Side-chain replacements in a minibinder against a Labrys DUF934 protein

The starting design was a helical minibinder of 81 residues, modelled against a DUF934 domain-containing protein from Labrys. All structures and binding outcomes here were computed, not measured.

Target sequence: MPLWKNGRFEADIYTLARDEDALPDGAVIVSLKRFLAEKDSLAARNTPVGVVLQPADDIELLAETLPNLPLLALAFPKFGDGRAFSLARIARERYGFSGELRAVGDILFDRIAYMIRCGFDALDISNGPTLAALEAGKVPISHKRYQPTGSDAAKADKLKPWRRLG

Starting design: HHHGEVSEEELEELEREVEELIEELIREQEEKGEEDDELKLLAELFKFFIKDYENGYITADDLYHDLQMIYEDLEDFKAQQ

Computed backbone of the complex, before any changes:
């Protein structure tokens, strides 16, 4: 799968392992269920281990792991579901996750800018139209926001607690 | 170790303000005969986060932070109009 990171396509050193398969050598990504069930053997590996969460997975079960986890992947199902966006913010802000935060699953081009704002820094692109757009050099950020005008004053006038952002 | 928690009143006020801003911006786009993919996404995400909260999948604090980000994006969108 093409990996989009740092504004370009990069080689992916991780293998996403299915629960029923023996783990290959090298860097692997495992389900939350497998990570918890095989924690000791995974900790003994000489290569990185990442975890993938589905929307229904409980990130709190990784609370003590996240500060030292090299990769957290969050799955986007084909149906609309906001939990991967929320989990990204929670991982970065509540748990202090500083590793690679990877989006996997159904990644639509028009959502990439928001994903980056939520804290994603790597995208596993399997969606054909999204792949084509990125290969064509389309920027996933709306240029409407880059108009160099005097709109900065609007942020200074926020009066509600949520406008100050704690 | 107490963390600041958003009050129910603060959350409801933010939810209303985000909804009203979305409705305002959609109305303005319709008056111009325009349609914007980012505005549609923000409106969709608002509905997703509300539904996730109502289903118990995220906490009130989680919803509050999700809506703050949407609000900032909506304000940035508005400032560029």
């Amino acid at each position: 799968m093409p990996l989009w990171k740092n504004g370009r396509f990069e080689a992916d050193i991780y293998t996403l392992a299915r629960d029923e398969d023996a783990l290959p050598d090298g860097a692997v990504i495992v389900s939350l269920k497998r990570f918890l069930a095989e924690k000791d053997s995974l900790a003994a590996r000489n290569t990185p281990v990442g975890v993938v969460l589905q929307p229904a997975d409980d990130i709190e079960l990784l609370a003590e792991t996240l500060p030292n986890l090299p990769l957290l992947a969050l799955a986007f199902p084909k149906f609309g579901d906001g939990r991967a966006f929320s989990l990204a913010r929670i991982a970065r802000e509540r748990y202090g996750f500083s590793g690679e935060l990877r989006a996997v699953g159904d990644i639509l081009f028009d959502r990439i800018a928001y994903m980056i704002r939520c804290g994603f820094d790597a995208l596993d692109i399997s969606n054909g139209p999204t792949l084509a757009a990125l290969e064509a050099g389309k920027v996933p950020i709306s240029h409407k926001r880059y108009q160099p005008t005097g709109s900065d004053a609007a942020k200074a006038d926020k009066l509600k607690p949520w406008r100050r952002l704690g | 170790h107490h963390h600041g928690e958003v009050s129910e009143e603060e959350l409801e006020e933010l939810e209303r303000e985000v909804e009203e801003l979305i409705e305002e911006l959609i109305r303005e786009q319709e008056e111009k005969g325009e349609e914007d993919d980012e505005l549609k996404l923000l409106a969709e995400l608002f509905k997703f986060f509300i539904k996730d909260y109502e289903n118990g999948y995220i906490t009130a604090d989680d919803l509050y932070h999700d809506l703050q980000m949407i609000y900032e994006d909506l304000e940035d969108f508005k400032a560029q109009q």

The binder met the target mainly through its second and third helices. From helix 2, L41, L42, L45, F48 and F49 covered a patch formed by the target's G80, G82, F85, R111 and Y114, while E44 paired with target R111. From helix 3, D62, D66 and D73 formed salt bridges with target R94, R89 and R117, respectively, and M69 lay among target R89, Y114, R117 and C118. Each step was compared with the parent sequence, meaning the best design up to that point.

Step 1. The replacements E10→Y and E13→D, in helix 1, left predicted stability about the same. Neither original glutamate had a lasting contact with the target. Both new residues rested against W162 in a target loop, but this brought no evident benefit, and the parent sequence was retained.

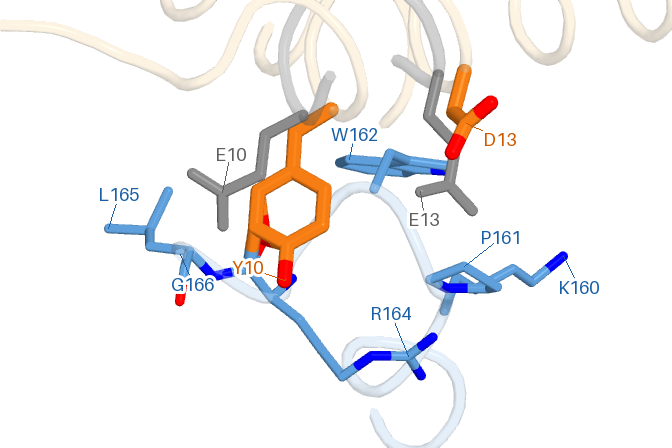
E10→Y and E13→D near target K160, P161 and W162, with old side chains in gray, new ones in orange and target residues in blue. Only one of the repeated predictions is pictured each time, with dashes for its possible hydrogen bonds; the discussion ignores those that don't recur across predictions.

Step 2. D62→N, in helix 3, was predicted to destabilize the complex severely. The aspartate had formed a salt bridge with target R94; with asparagine, the model could not place the binder reliably. Since the two side chains are almost the same size, the lost negative charge was the likely cause. The replacement was dropped.

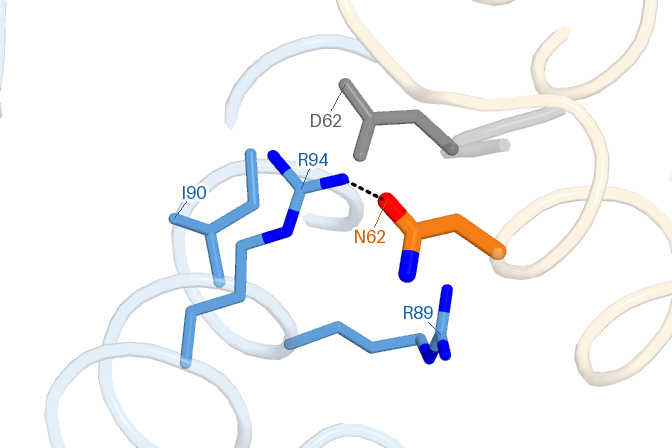
D62→N with target R89, I90 and R94.

Step 3. With D73→S, also in helix 3, the design was more likely to bind, by the model. The salt bridge to target R117 gave way to a hydrogen bond and close contact with the same arginine, while binder D52 lost its hydrogen bond to the backbone of target R83. A small, neutral hydroxyl may have fitted here at a lower cost in shed water than a carboxylate. S73 entered the parent sequence.

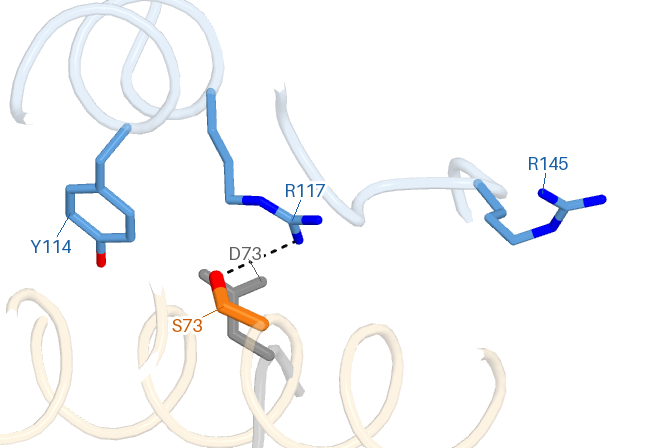
D73→S with target Y114, R117 and R145.

Step 4. Together, D36→N in a loop and F49→Y in helix 2 made binding much less likely, by the model. D36 had only grazed target H143, whereas F49 had lain against target G82 and F85. No dependable pose emerged for the variant. The added hydroxyl may have been hard to accommodate in that snug contact, but neither replacement was tested alone. Both were discarded.

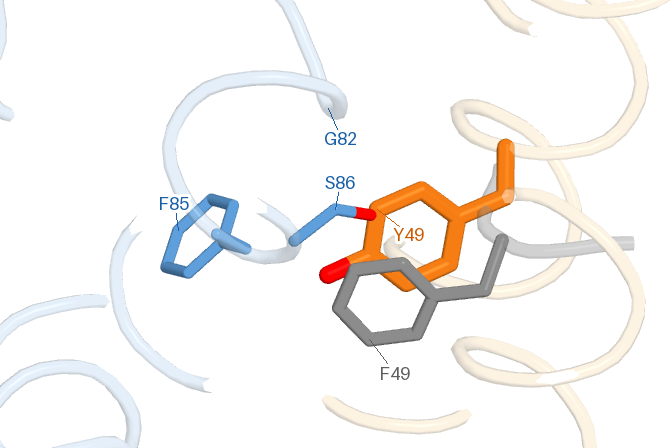
F49→Y with target G82, F85 and S86.

Step 5. A large destabilization was predicted for E38→M with L45→F, both in helix 2. E38 had touched target H143, and L45 had nestled against the rings of target F85 and Y114. The model found no convincing arrangement afterward. A rigid phenyl group could have crowded the leucine's site, although the methionine might also have been responsible. Neither was kept.

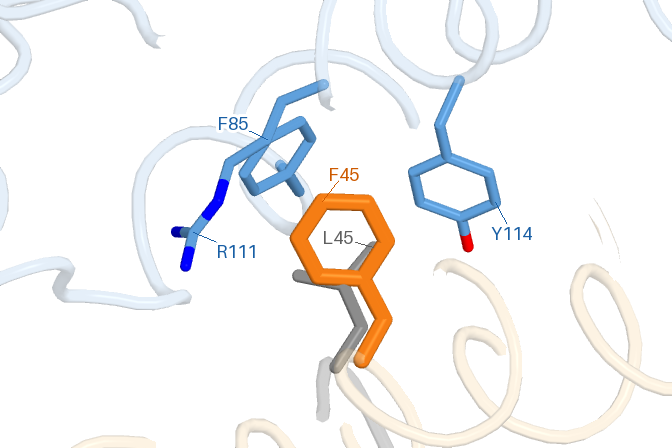
L45→F with target F85, R111 and Y114.

Step 6. H65→D and I70→L, in helix 3, were predicted to destabilize the complex greatly. H65 had leaned on target R89 and I70 had brushed target Y114, but neither successor held a persistent contact. The binder shifted, separating its L45, F49 and Y57 from target Y114, F85 and R83, respectively. Binder E38 gained a hydrogen bond to Y114 but approached the like-charged target D110. The lost aromatic contacts probably mattered, whichever replacement caused the move, and the pair was set aside.

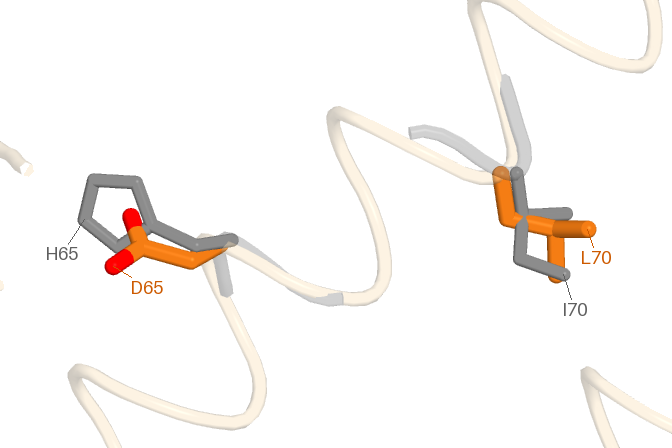
H65→D and I70→L, with the old binder laid onto the new pose and no target residue near enough to be drawn.

Step 7. L41→F in helix 2, combined with H65→R in helix 3, was predicted to stabilize the complex. Where leucine had reached only target R111, phenylalanine also met F85 and Y114. R65 stayed against target R89, despite their shared charge, and added a salt bridge to target E93. The pose shifted, and binder D52 regained its hydrogen bond to the R83 backbone. Fuller coverage of the aromatic patch and the new charge pair were both plausible contributors. The two replacements were carried forward together.

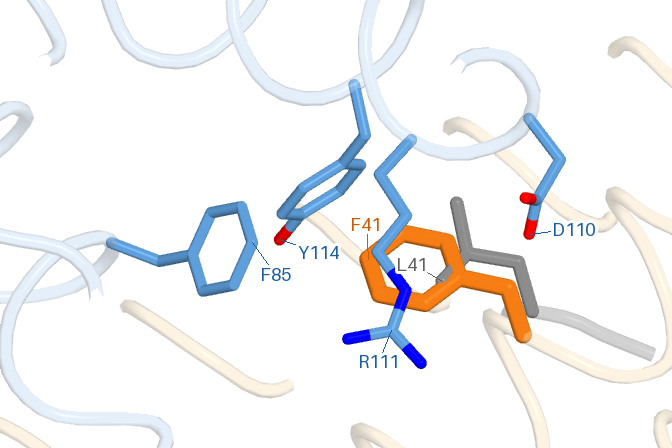
L41→F with target F85, D110, R111 and Y114.

Step 8. D62→S left the design far less likely to bind, by the model. The aspartate's salt bridge to target R94 and a backbone hydrogen bond with R89 were exchanged for a hydrogen bond to E93. The binder moved, and new salt bridges from helix 1 to target K160 and R163 did not compensate. As in step 2, a neutral residue fared poorly, suggesting that this position needed its charge. D62 stayed.

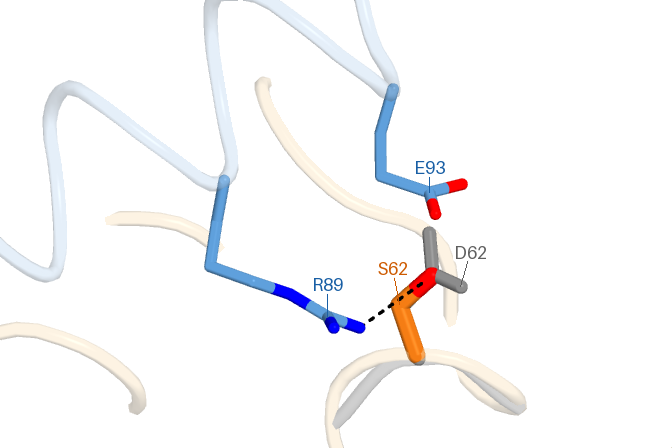
D62→S with target R89 and E93, the old binder laid onto the new pose.

Step 9. Predicted stability was essentially unchanged by F48→S in helix 2. The ring had covered target G80 and D81, while serine hydrogen-bonded to the backbone of G82. Binder E44 lost its salt bridge to target R111, and D52 its bond to R83. This target loop, with its accessible backbone, apparently accepted either a ring or a small polar partner. The parent sequence kept F48.

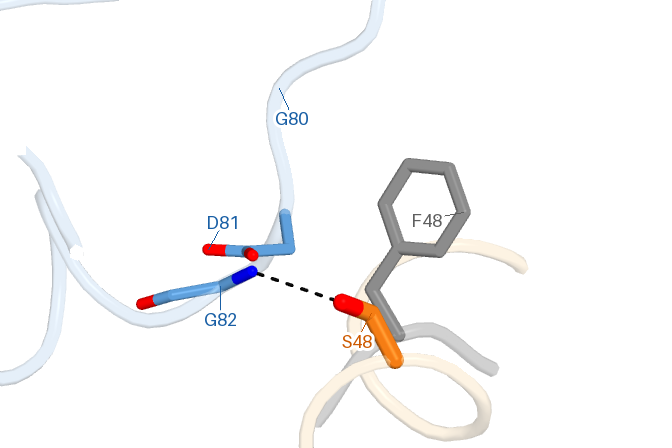
F48→S with target G80, D81 and G82.

Step 10. For D66→W, in helix 3, the model predicted a much less stable complex. Aspartate had hydrogen-bonded to target S86 and paired with R89. Tryptophan lost both bonds, instead spreading over S86, R89 and I90 and hydrogen-bonding to E93. The pose changed, and binder L45, F48 and F49 each lost a contact. The bulky ring probably levered helix 2 out of position, besides removing a useful charge. It was not adopted.

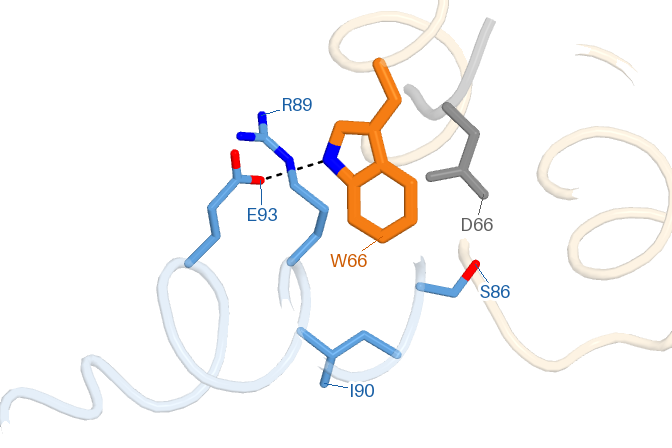
D66→W with target S86, R89, I90 and E93.

Step 11. Binding became far less likely, by the model, after M69→R in helix 3. Arginine kept the methionine's contacts with target R89, Y114 and R117 and gained a salt bridge to E93, but no longer reached C118. A positive charge between two target arginines presumably suited this pocket less than a flexible, nonpolar chain did. M69 remained.

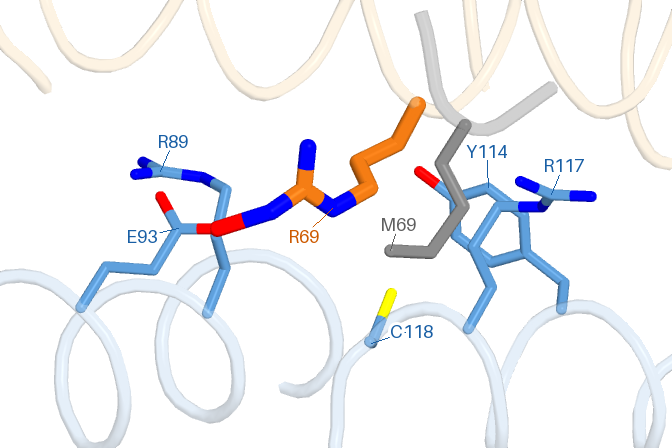
M69→R with target R89, E93, Y114, R117 and C118.

Step 12. D76→V, late in helix 3, was predicted to destabilize the complex markedly. Aspartate had paired with target R117 and rested against H143, whereas valine only skimmed K144. Losing the charge was a likely explanation, perhaps compounded by valine's poor fit to helical geometry. The parent sequence stood.

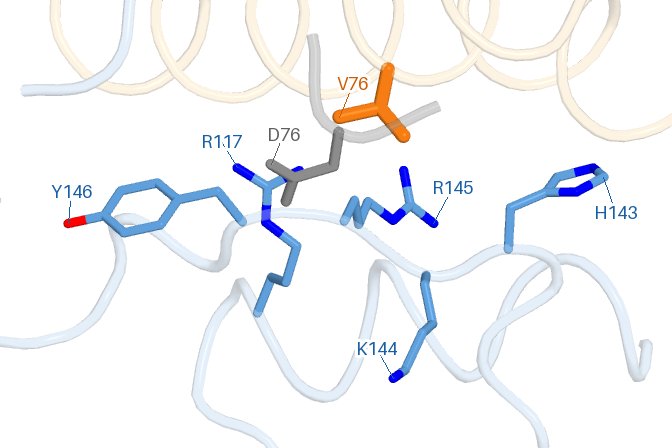
D76→V with target R117, H143, K144, R145 and Y146.

Step 13. The model predicted that D52→N, in helix 2, would stabilize the complex. Aspartate had hydrogen-bonded to the backbone of target G82 and R83, but sat near the negative D81. Asparagine bonded to the backbone of D81 instead, probably relieving repulsion while preserving a polar link. Elsewhere, binder D76 gained a salt bridge to target R145, though F48 and F49 lost their glycine contacts. N52 joined the parent sequence.

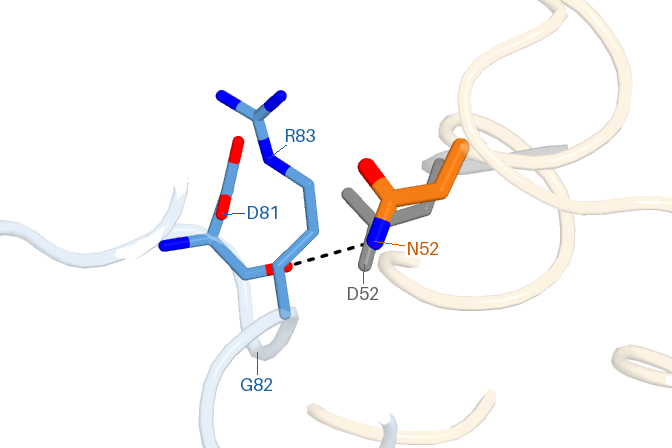
D52→N with target D81, G82 and R83.

Step 14. With E75→D, in helix 3, the design was about as likely to bind as before, by the model. Glutamate had no regular partner, and aspartate made only a glancing contact with target K160. Shortening a peripheral side chain while keeping its charge seemed to matter little, and E75 was retained.

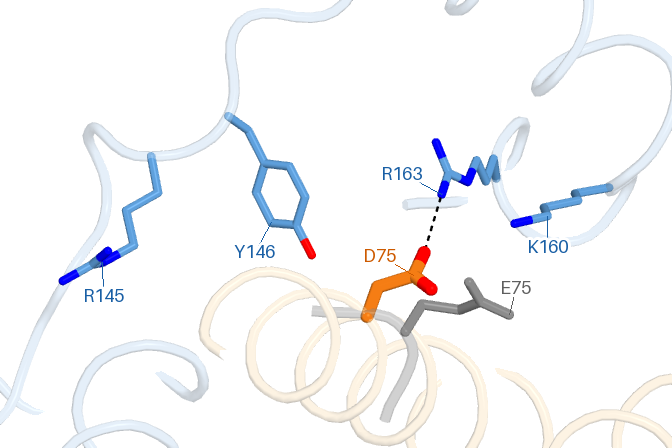
E75→D with target R145, Y146, K160 and R163.

Step 15. R65→K, in helix 3, made no appreciable difference to predicted stability. Lysine still lay along target R89 but lacked the arginine's contact and salt bridge with E93. That bridge therefore appeared dispensable, although the result did not settle which replacement had helped in step 7. R65 stayed.

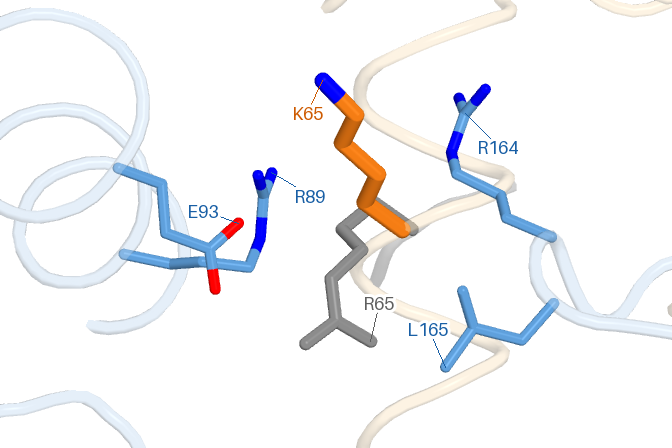
R65→K with target R89, E93, R164 and L165.

The best design overall came from step 13 and carried L41→F, D52→N, H65→R and D73→S. Its interface was modelled with confidence, and it was predicted to be far more likely to bind than the starting design.

Final design: HHHGEVSEEELEELEREVEELIEELIREQEEKGEEDDELKFLAELFKFFIKNYENGYITADDLYRDLQMIYESLEDFKAQQ

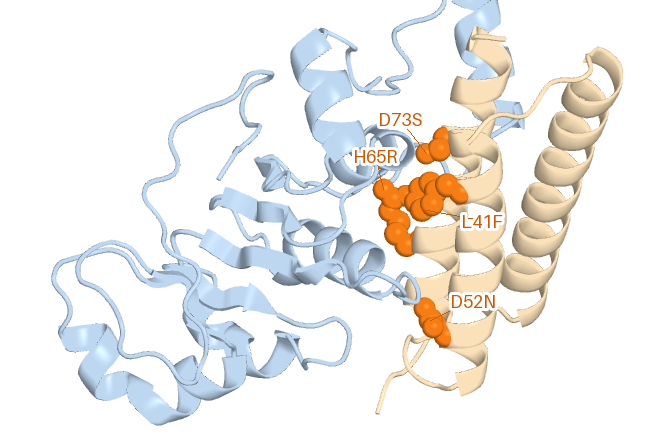
The whole final complex, with the target in pale blue, the binder in pale orange and side chains that differ from the start as orange spheres.

For this target, the predictions favored a nonpolar core supported by well-placed acids. Binder F41, L45 and F49 covered the patch around target F85 and Y114, and M69 filled the pocket by C118. The evidence for those first three residues came only from paired replacements. Aspartates were favored at binder positions 62, 66 and 76, facing target R94, R89 and R117/R145, respectively. Neutral hydrogen-bonding residues did better than aspartate at 52, beside target D81, and at 73, even though it faced R117. Position 65 accepted arginine or lysine, and 48 tolerated serine.

The predictions argued against removing the charge at 62 or 76, adding a bulky ring at 66 and placing a positive charge at 69. Less certainly, they also disfavored enlarging L45, adding a hydroxyl to F49 and putting an acid at 65.